A binder for this site on a bacterial PadR family transcriptional regulator faced a mixed chemical problem. The target's strands presented tryptophan, isoleucine and leucine among positively charged lysines and arginines, while nearby helices added tyrosines and polar groups. Covering such a surface means taking water away from both oily side chains, which shed it readily, and charged ones, which need compensation.

Target sequence: MSSKPLVAAATKPLVLAILRRGENYGYQIIQKISEISGEELSWSEPMLYPFLQRLEKDGLIRSRWKIADNKRLRRYYRLTELGLAELENERLQWFKVQAYFKALLEEARRPIATER

The starting binder was a nanobody (VHH): QVQLVESGGGSVQAGGSLRLSCAASGSVSSIAMYGWFRQAPGKEREGVAALLTKTGTTYYADSVKGRFTVSLDNAKNTVYLQMNSLKPEDTALYYCAAVRNIWLSDDFEGLVDYWGQGTQVTVSA

A model of the two together, with the target as the first chain:
């Protein structure tokens, strides 16, 4: 139901926000976004991994391979300081647009003034 | 294509050492990462060590950290696993693995393009 342009625009801040909560491997990120969105957002591995590669190239996240408790060798991602700053900027801009939209809707809900 | 041939396995007493070799041949310049895995009878295969070819960065399972060292000889295209202070729990079939593209998944075993046939390591008490 979400439009493709809106979902695409939200991908970056949502990935950064998930990683703010802790280190994750890619499949965990897919699972967390599905859970939070009530399964309305369903990211695929072919979409996510090139995107994560771009974020690391831009210095917003960093990855490392780790052999975890289940003895599987997996790639984990974490935010960098630059990534945390970018997340805060994205958050502020998102809330600004929401505030503009809310203000305009309050004006639209007011009845048309008495006749002129 | 890439072929991986392991050697250097054998029997050793606890506390001993072995060095496994994994000779890579073919289009080896395409390999981004090597890994060593092991599987004991009746158990699931587990990761032991890995090496990223671009940076030389190495990774180890906690159970082998400080005892095992993975390295790469680029001139020979050979990956080594130096195993010191061996324990009976290290007894397993050891596999070399190679991956060309580490960006297709976050699970190394799911990314493996080439597996070796394995070499047996047996550590007696």
């Amino acid at each position: 139901m979400s439009s493709k342009p809106l979902v695409a625009a939200a991908t970056k801040p949502l990935v950064l926000a998930i990683l703010r909560r802790g280190e994750n491997y890619g499949y965990q990120i897919i699972q967390k976004i599905s859970e939070i969105s009530g399964e309305e957002l369903s990211w695929s591995e072919p979409m996510l991994y090139p995107f994560l590669q771009r974020l690391e190239k831009d210095g917003l996240i960093r990855s490392r391979w780790k052999i975890a408790d289940n003895k599987r060798l997996r790639r984990y991602y974490r935010l960098t300081e630059l990534g945390l700053a970018e997340l805060e900027n994205e958050r502020l801009q998102w809330f600004k647009v929401q505030a503009y939209f809310k203000a305009l809707l309050e004006e639209a809900r007011r009845p048309i003034a008495t006749e002129r | 294509q890439v072929q991986l041939v392991e050697s250097g396995g054998g029997s050793v007493q606890a506390g001993g050492s072995l060095r496994l070799s994994c000779a890579a041949s073919g289009s080896v310049s395409s390999i981004a990462m090597y890994g060593w895995f092991r599987q004991a009878p009746g158990k699931e295969r587990e990761g032991v060590a890995a090496l990223l070819t671009k940076t030389g960065t190495t990774y180890y399972a906690d159970s082998v950290k400080g005892r095992f060292t993975v390295s790469l000889d680029n001139a020979k295209n050979t990956v080594y696993l130096q195993m010191n202070s061996l324990k009976p729990e290290d007894t397993a079939l050891y596999y070399c693995a190679a991956v060309r593209n580490i960006w297709l998944s976050d699970d190394f075993e799911g990314l493996v393009d080439y597996w070796g046939q394995g070499t047996q390591v047996t550590v007696s008490a």

Every structure and outcome described here was computed, and none rests on a binding measurement. A script chose the swaps, and each candidate was built on the running best and compared with it. Numbering is sequential along each chain and follows no antibody scheme.

## Candidate 1: F108L

The prediction for F108L placed it below the running best, the starting design. In the binder's CDR3 loop, F108 had rested against target W65 and L73 and formed a backbone hydrogen bond with L73. The variant gave no reliable pose. Leucine preserved hydrophobic character, so the loss probably reflected the missing breadth and flatness of the ring.

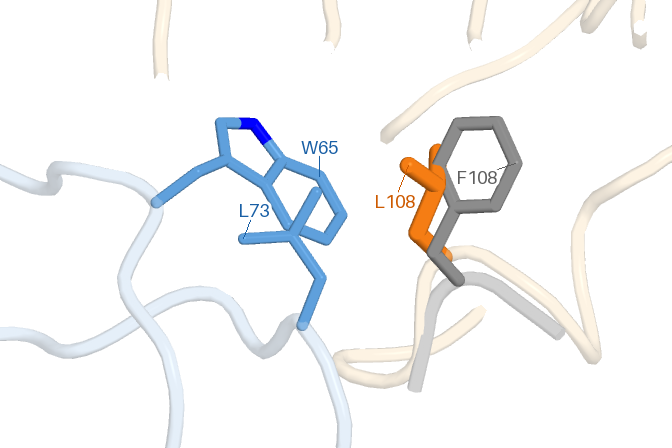
F108L beside target W65 and L73, with the old side chain gray, the new one orange and target residues blue. These views use one predicted model apiece and draw its polar contacts as dashes; only those that persist from model to model count as bonds in the text.

## Candidate 2: W103T

For W103T, the predicted outcome was essentially unchanged affinity, and the swap was not kept. Binder W103, in CDR3, had lain against target Q53 and R75; threonine retained only Q53. Binder L111 also lost contact with target W65. The large indole at position 103 therefore seemed to offer little net benefit.

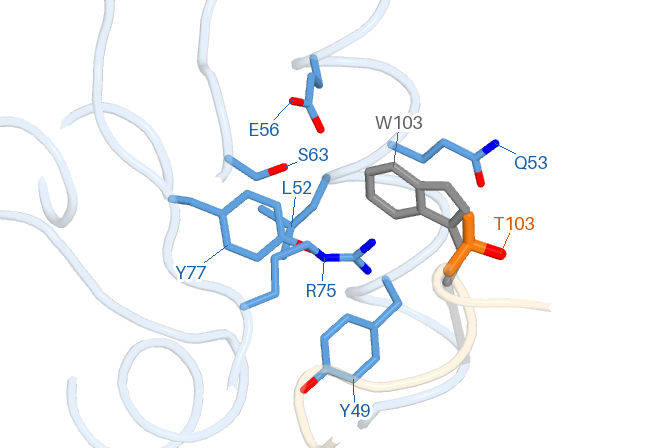
W103T with nearby target residues, including Q53, E56 and R75.

## Candidate 3: D106E

D106E, placed in the running best, shifted predicted binding sharply for the worse. Binder D106, in CDR3, had hydrogen-bonded to target Y49 and the backbone of G26 and Y27, and formed a salt bridge with R74, while its own backbone paired with that of target R75. Glutamate kept the charge but yielded no dependable pose. Hydrogen bonds are sensitive to distance and angle, and the extra methylene probably pushed the carboxylate out of register.

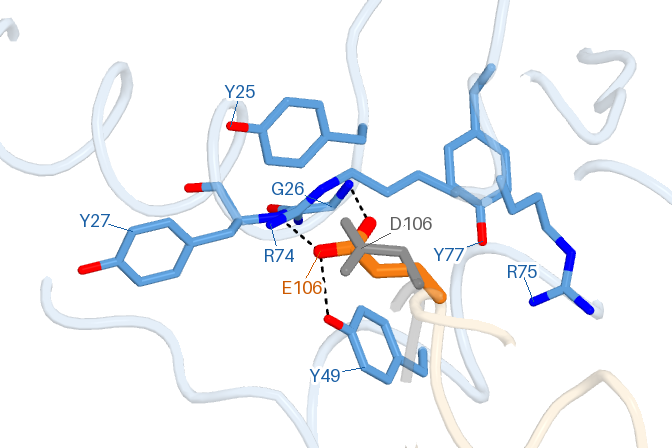
D106E among target residues including G26, Y27, Y49, R74 and R75.

## Candidate 4: I102S

Modelling ranked I102S below the running best. The binder's CDR3 isoleucine had packed against target W65 and R75, with a hydrogen bond from its backbone to R75. The serine variant could not be placed with confidence. Since serine has the same backbone groups, lost nonpolar bulk was the likelier cause.

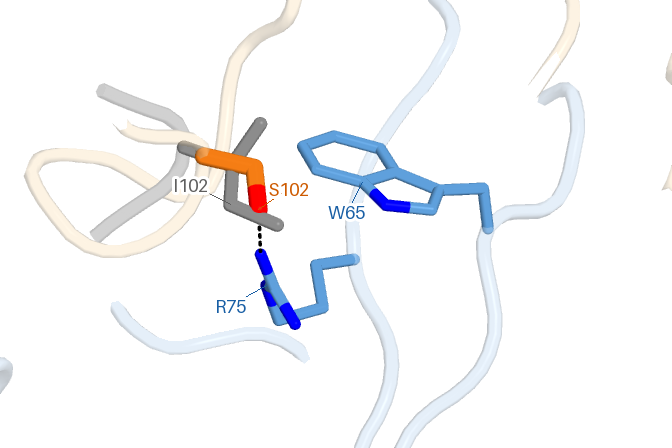
I102S beside target W65 and R75.

## Candidate 5: Y59W and L104I

For Y59W with L104I, the prediction was a large loss of affinity. Binder Y59, in CDR2, had leaned on target W65, whereas L104, in CDR3, had only grazed target Y49. No trustworthy pose emerged. The larger ring might have crowded the interface, or the branching of isoleucine might have strained the loop, but the effects could not be separated.

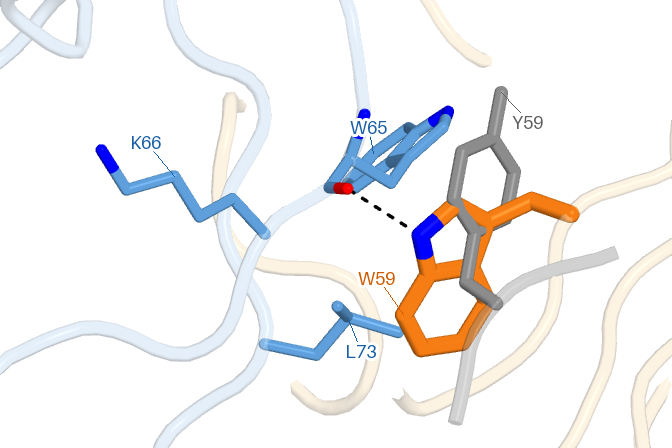
Y59W beside target W65, K66 and L73.

## Candidate 6: I102T

Introducing I102T shifted predicted binding unfavorably. Threonine branches as isoleucine does, yet it gave no convincing pose to replace the packing on target W65 and R75. Together with the serine result, this suggested that binder position 102 needed a substantial hydrocarbon surface, and that branching alone was insufficient.

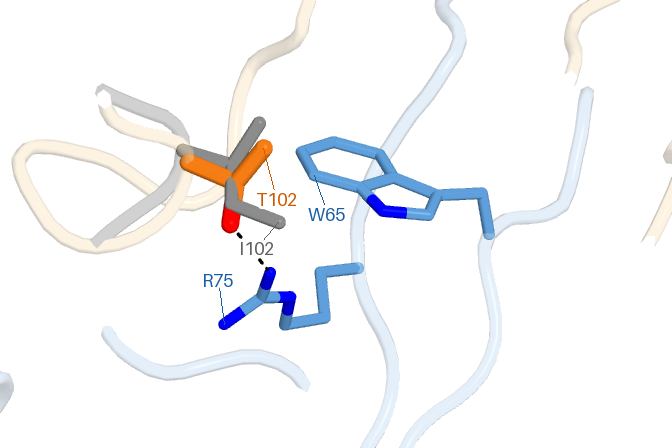
I102T beside target W65 and R75.

## Candidate 7: D107E and L111E

The prediction put D107E with L111E far below the running best. In CDR3, D107 had formed a salt bridge with target R72 and touched R74, while binder L111 had covered part of target W65. The variant's placement was uncertain. Setting a carboxylate against tryptophan was plausibly costly, although the longer acid at 107 could also have contributed.

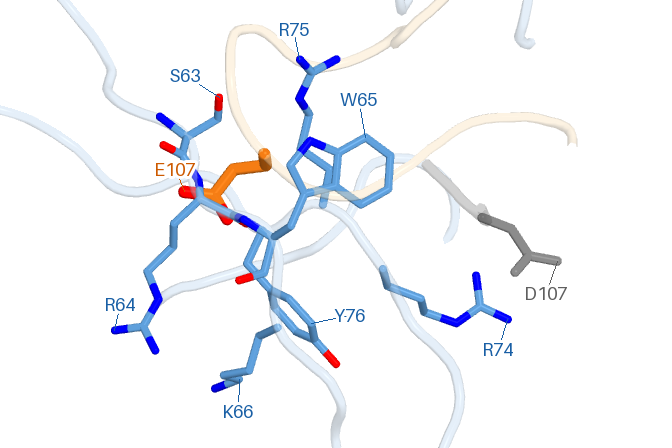
D107E, laid onto the earlier design's pose, with target residues including W65, R74 and R75.

## Candidate 8: S105Y

For S105Y, the computed outcome was a loss of affinity. Binder S105, in CDR3, had made only glancing contact with target Y49 and W65, and the tyrosine variant had no reliable pose. Those light contacts explained little, though the loop may have lacked room for a ring.

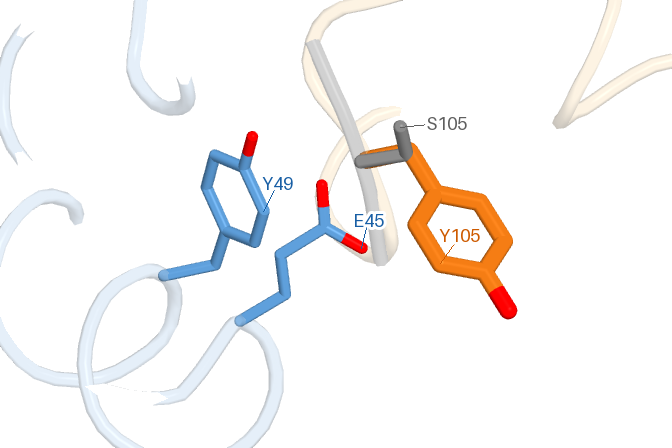
S105Y beside target E45 and Y49.

## Candidate 9: L52E

L52E, placed in the still unchanged starting design, shifted predicted binding favorably and was carried forward. Binder L52, in CDR2, had made no persistent target contact, and glutamate merely brushed target W65. The contacts did not account for the gain. One possibility was that added negative charge suited the basic site at a distance.

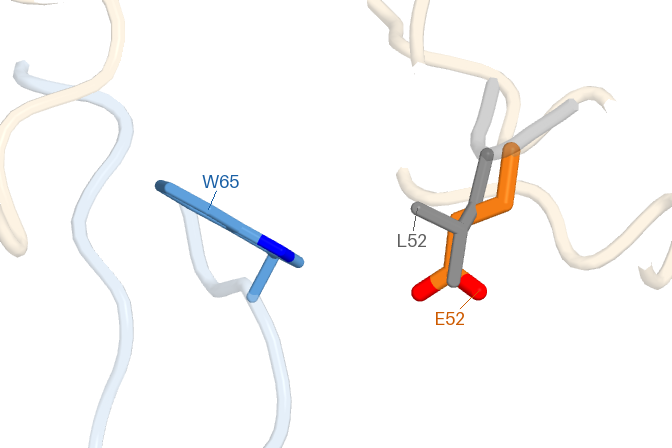
L52E near target W65.

## Candidate 10: Y59V

Modelling placed Y59V above the running best, and it was kept alongside L52E. The CDR2 tyrosine had contacted only target W65, whereas valine met W65, K66 and I67. Binder framework residue F37 also reached target L73. The smaller side chain apparently let the surfaces settle closer, a reading compatible with the loss in the candidate containing Y59W. The gain came despite binder D62 approaching the like-charged target D69.

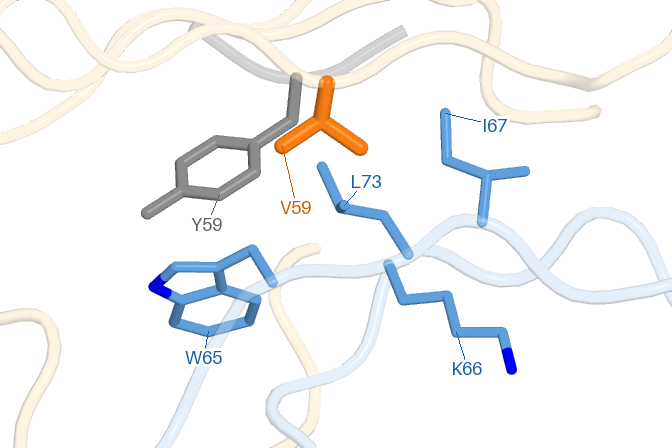
Y59V beside target W65, K66, I67 and L73.

## Candidate 11: D107L

For D107L, the predicted outcome was a steep loss of affinity, and the running best stood. The CDR3 aspartate's salt bridge with target R72 and packing on R74 gave way to just a backbone hydrogen bond with target L73. Binder E109 lost its salt bridge to R72 as well. Depriving that arginine of these acidic partners offered a plausible explanation.

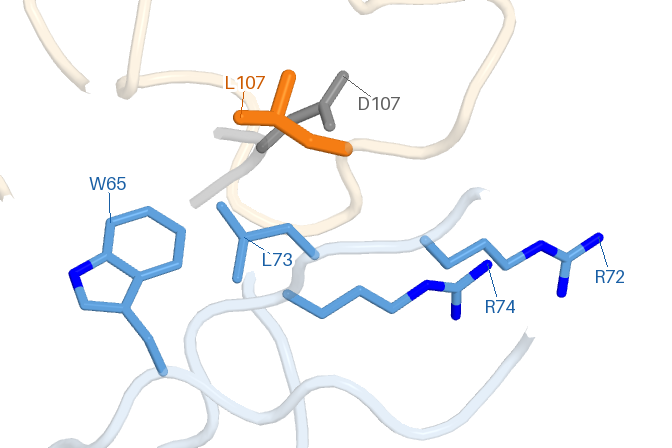
D107L with target W65, R72, L73 and R74.

## Candidate 12: V99A and D107L

V99A and D107L, introduced together, shifted predicted binding favorably, and both CDR3 swaps were carried forward. Neither valine nor alanine at 99 made lasting contact with the target. This time L107 replaced the aspartate's salt bridge with packing on target R72 and stayed against R74, while binder E109 kept its bridge. Binder M33 and A50 gained contact with target L73, and binder D106 was no longer close to the like-charged target E45, although binder I102 stopped packing on target R75.

Only V99A distinguished this candidate from the previous one, so it made the difference when leucine occupied 107. The smaller residue may have let the loop reseat, laying leucine along the arginines' hydrocarbon stems. V99A was not tried alone.

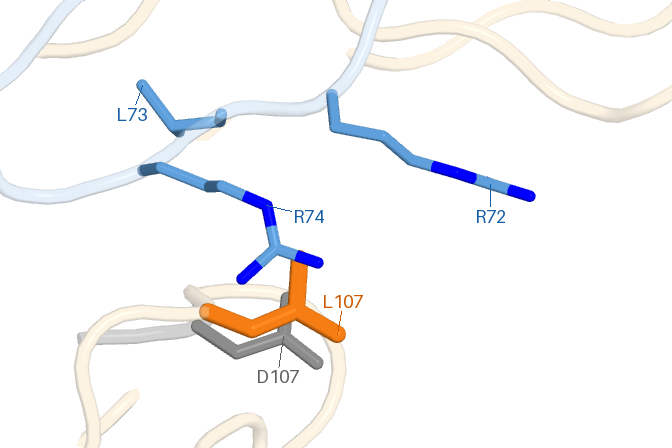
D107L, in the candidate also carrying V99A, beside target R72, L73 and R74.

## Candidate 13: L111I

The prediction ranked L111I far below the running best. The CDR3 leucine had rested on target W65, and its isomer produced no credible pose. With size and hydrophobicity nearly unchanged, the position of the branch seemed to matter. A need for leucine's shape also fitted the loss in the candidate containing L111E.

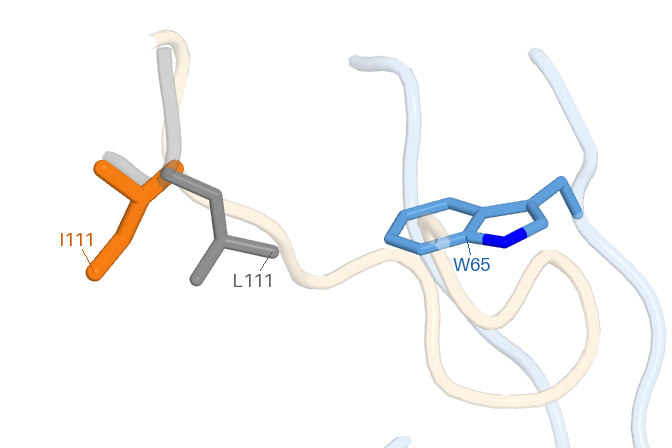
L111I, laid onto the earlier design's pose, beside target W65.

## Candidate 14: M33D

For M33D, the computed result was a large fall in affinity. Binder M33, in CDR1, had nestled against target W65 and L73, and the aspartate variant could not be positioned reliably. A short, charged side chain probably forfeited that packing and paid to shed water in nonpolar surroundings.

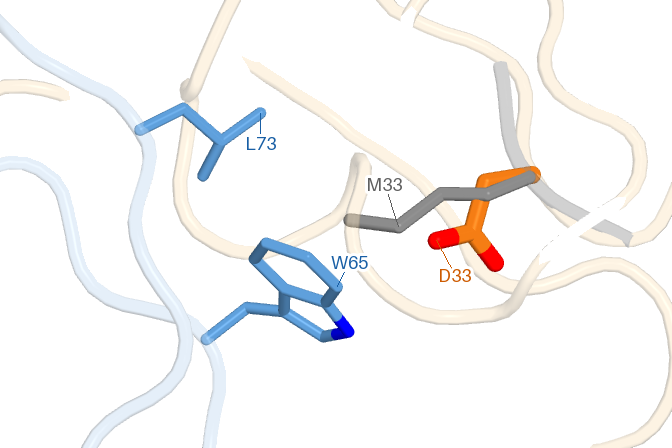
M33D, laid onto the earlier design's pose, beside target W65 and L73.

## Candidate 15: E109K

E109K, placed in the running best, shifted predicted binding strongly for the worse. Binder E109, in CDR3, had formed a salt bridge with target R72, and the lysine variant gave no dependable pose. Reversing the charge presumably turned attraction into repulsion along an already basic strand.

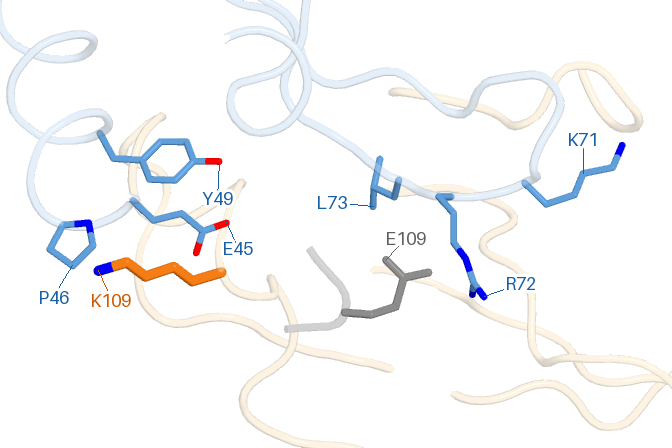
E109K, laid onto the earlier design's pose, with target residues including K71, R72 and L73.

## The final design and the site's preferences

The best design overall was candidate 12, carrying L52E, Y59V, V99A and D107L. Its predicted binding was far better than that of the start, and its interface was modelled with moderate confidence.

Final sequence: QVQLVESGGGSVQAGGSLRLSCAASGSVSSIAMYGWFRQAPGKEREGVAALETKTGTTVYADSVKGRFTVSLDNAKNTVYLQMNSLKPEDTALYYCAAARNIWLSDLFEGLVDYWGQGTQVTVSA

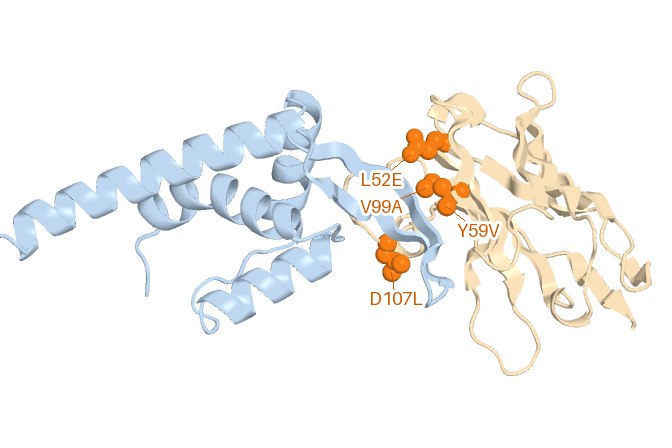
The whole final complex, with the target pale blue, the binder pale orange and side chains that differ from the start as orange spheres.

The predictions favored a closely fitted nonpolar surface around target W65 and L73: methionine at binder position 33, compact valine at 59, isoleucine at 102, an aromatic ring at 108 and leucine at 111. They also favored well-placed acids, with the binder's short D106 meeting target R74 and the G26 and Y27 backbone, and its E109 pairing with target R72. Glutamate at binder position 52 helped for less clear reasons, and position 103 tolerated threonine.

The changes to avoid, by these predictions, were polar or charged replacements in the nonpolar patch, altered branching at 111, a bulky ring at 105, a longer acid at 106 and positive charge at 109. Leucine at 107 was favored only in company with alanine at 99.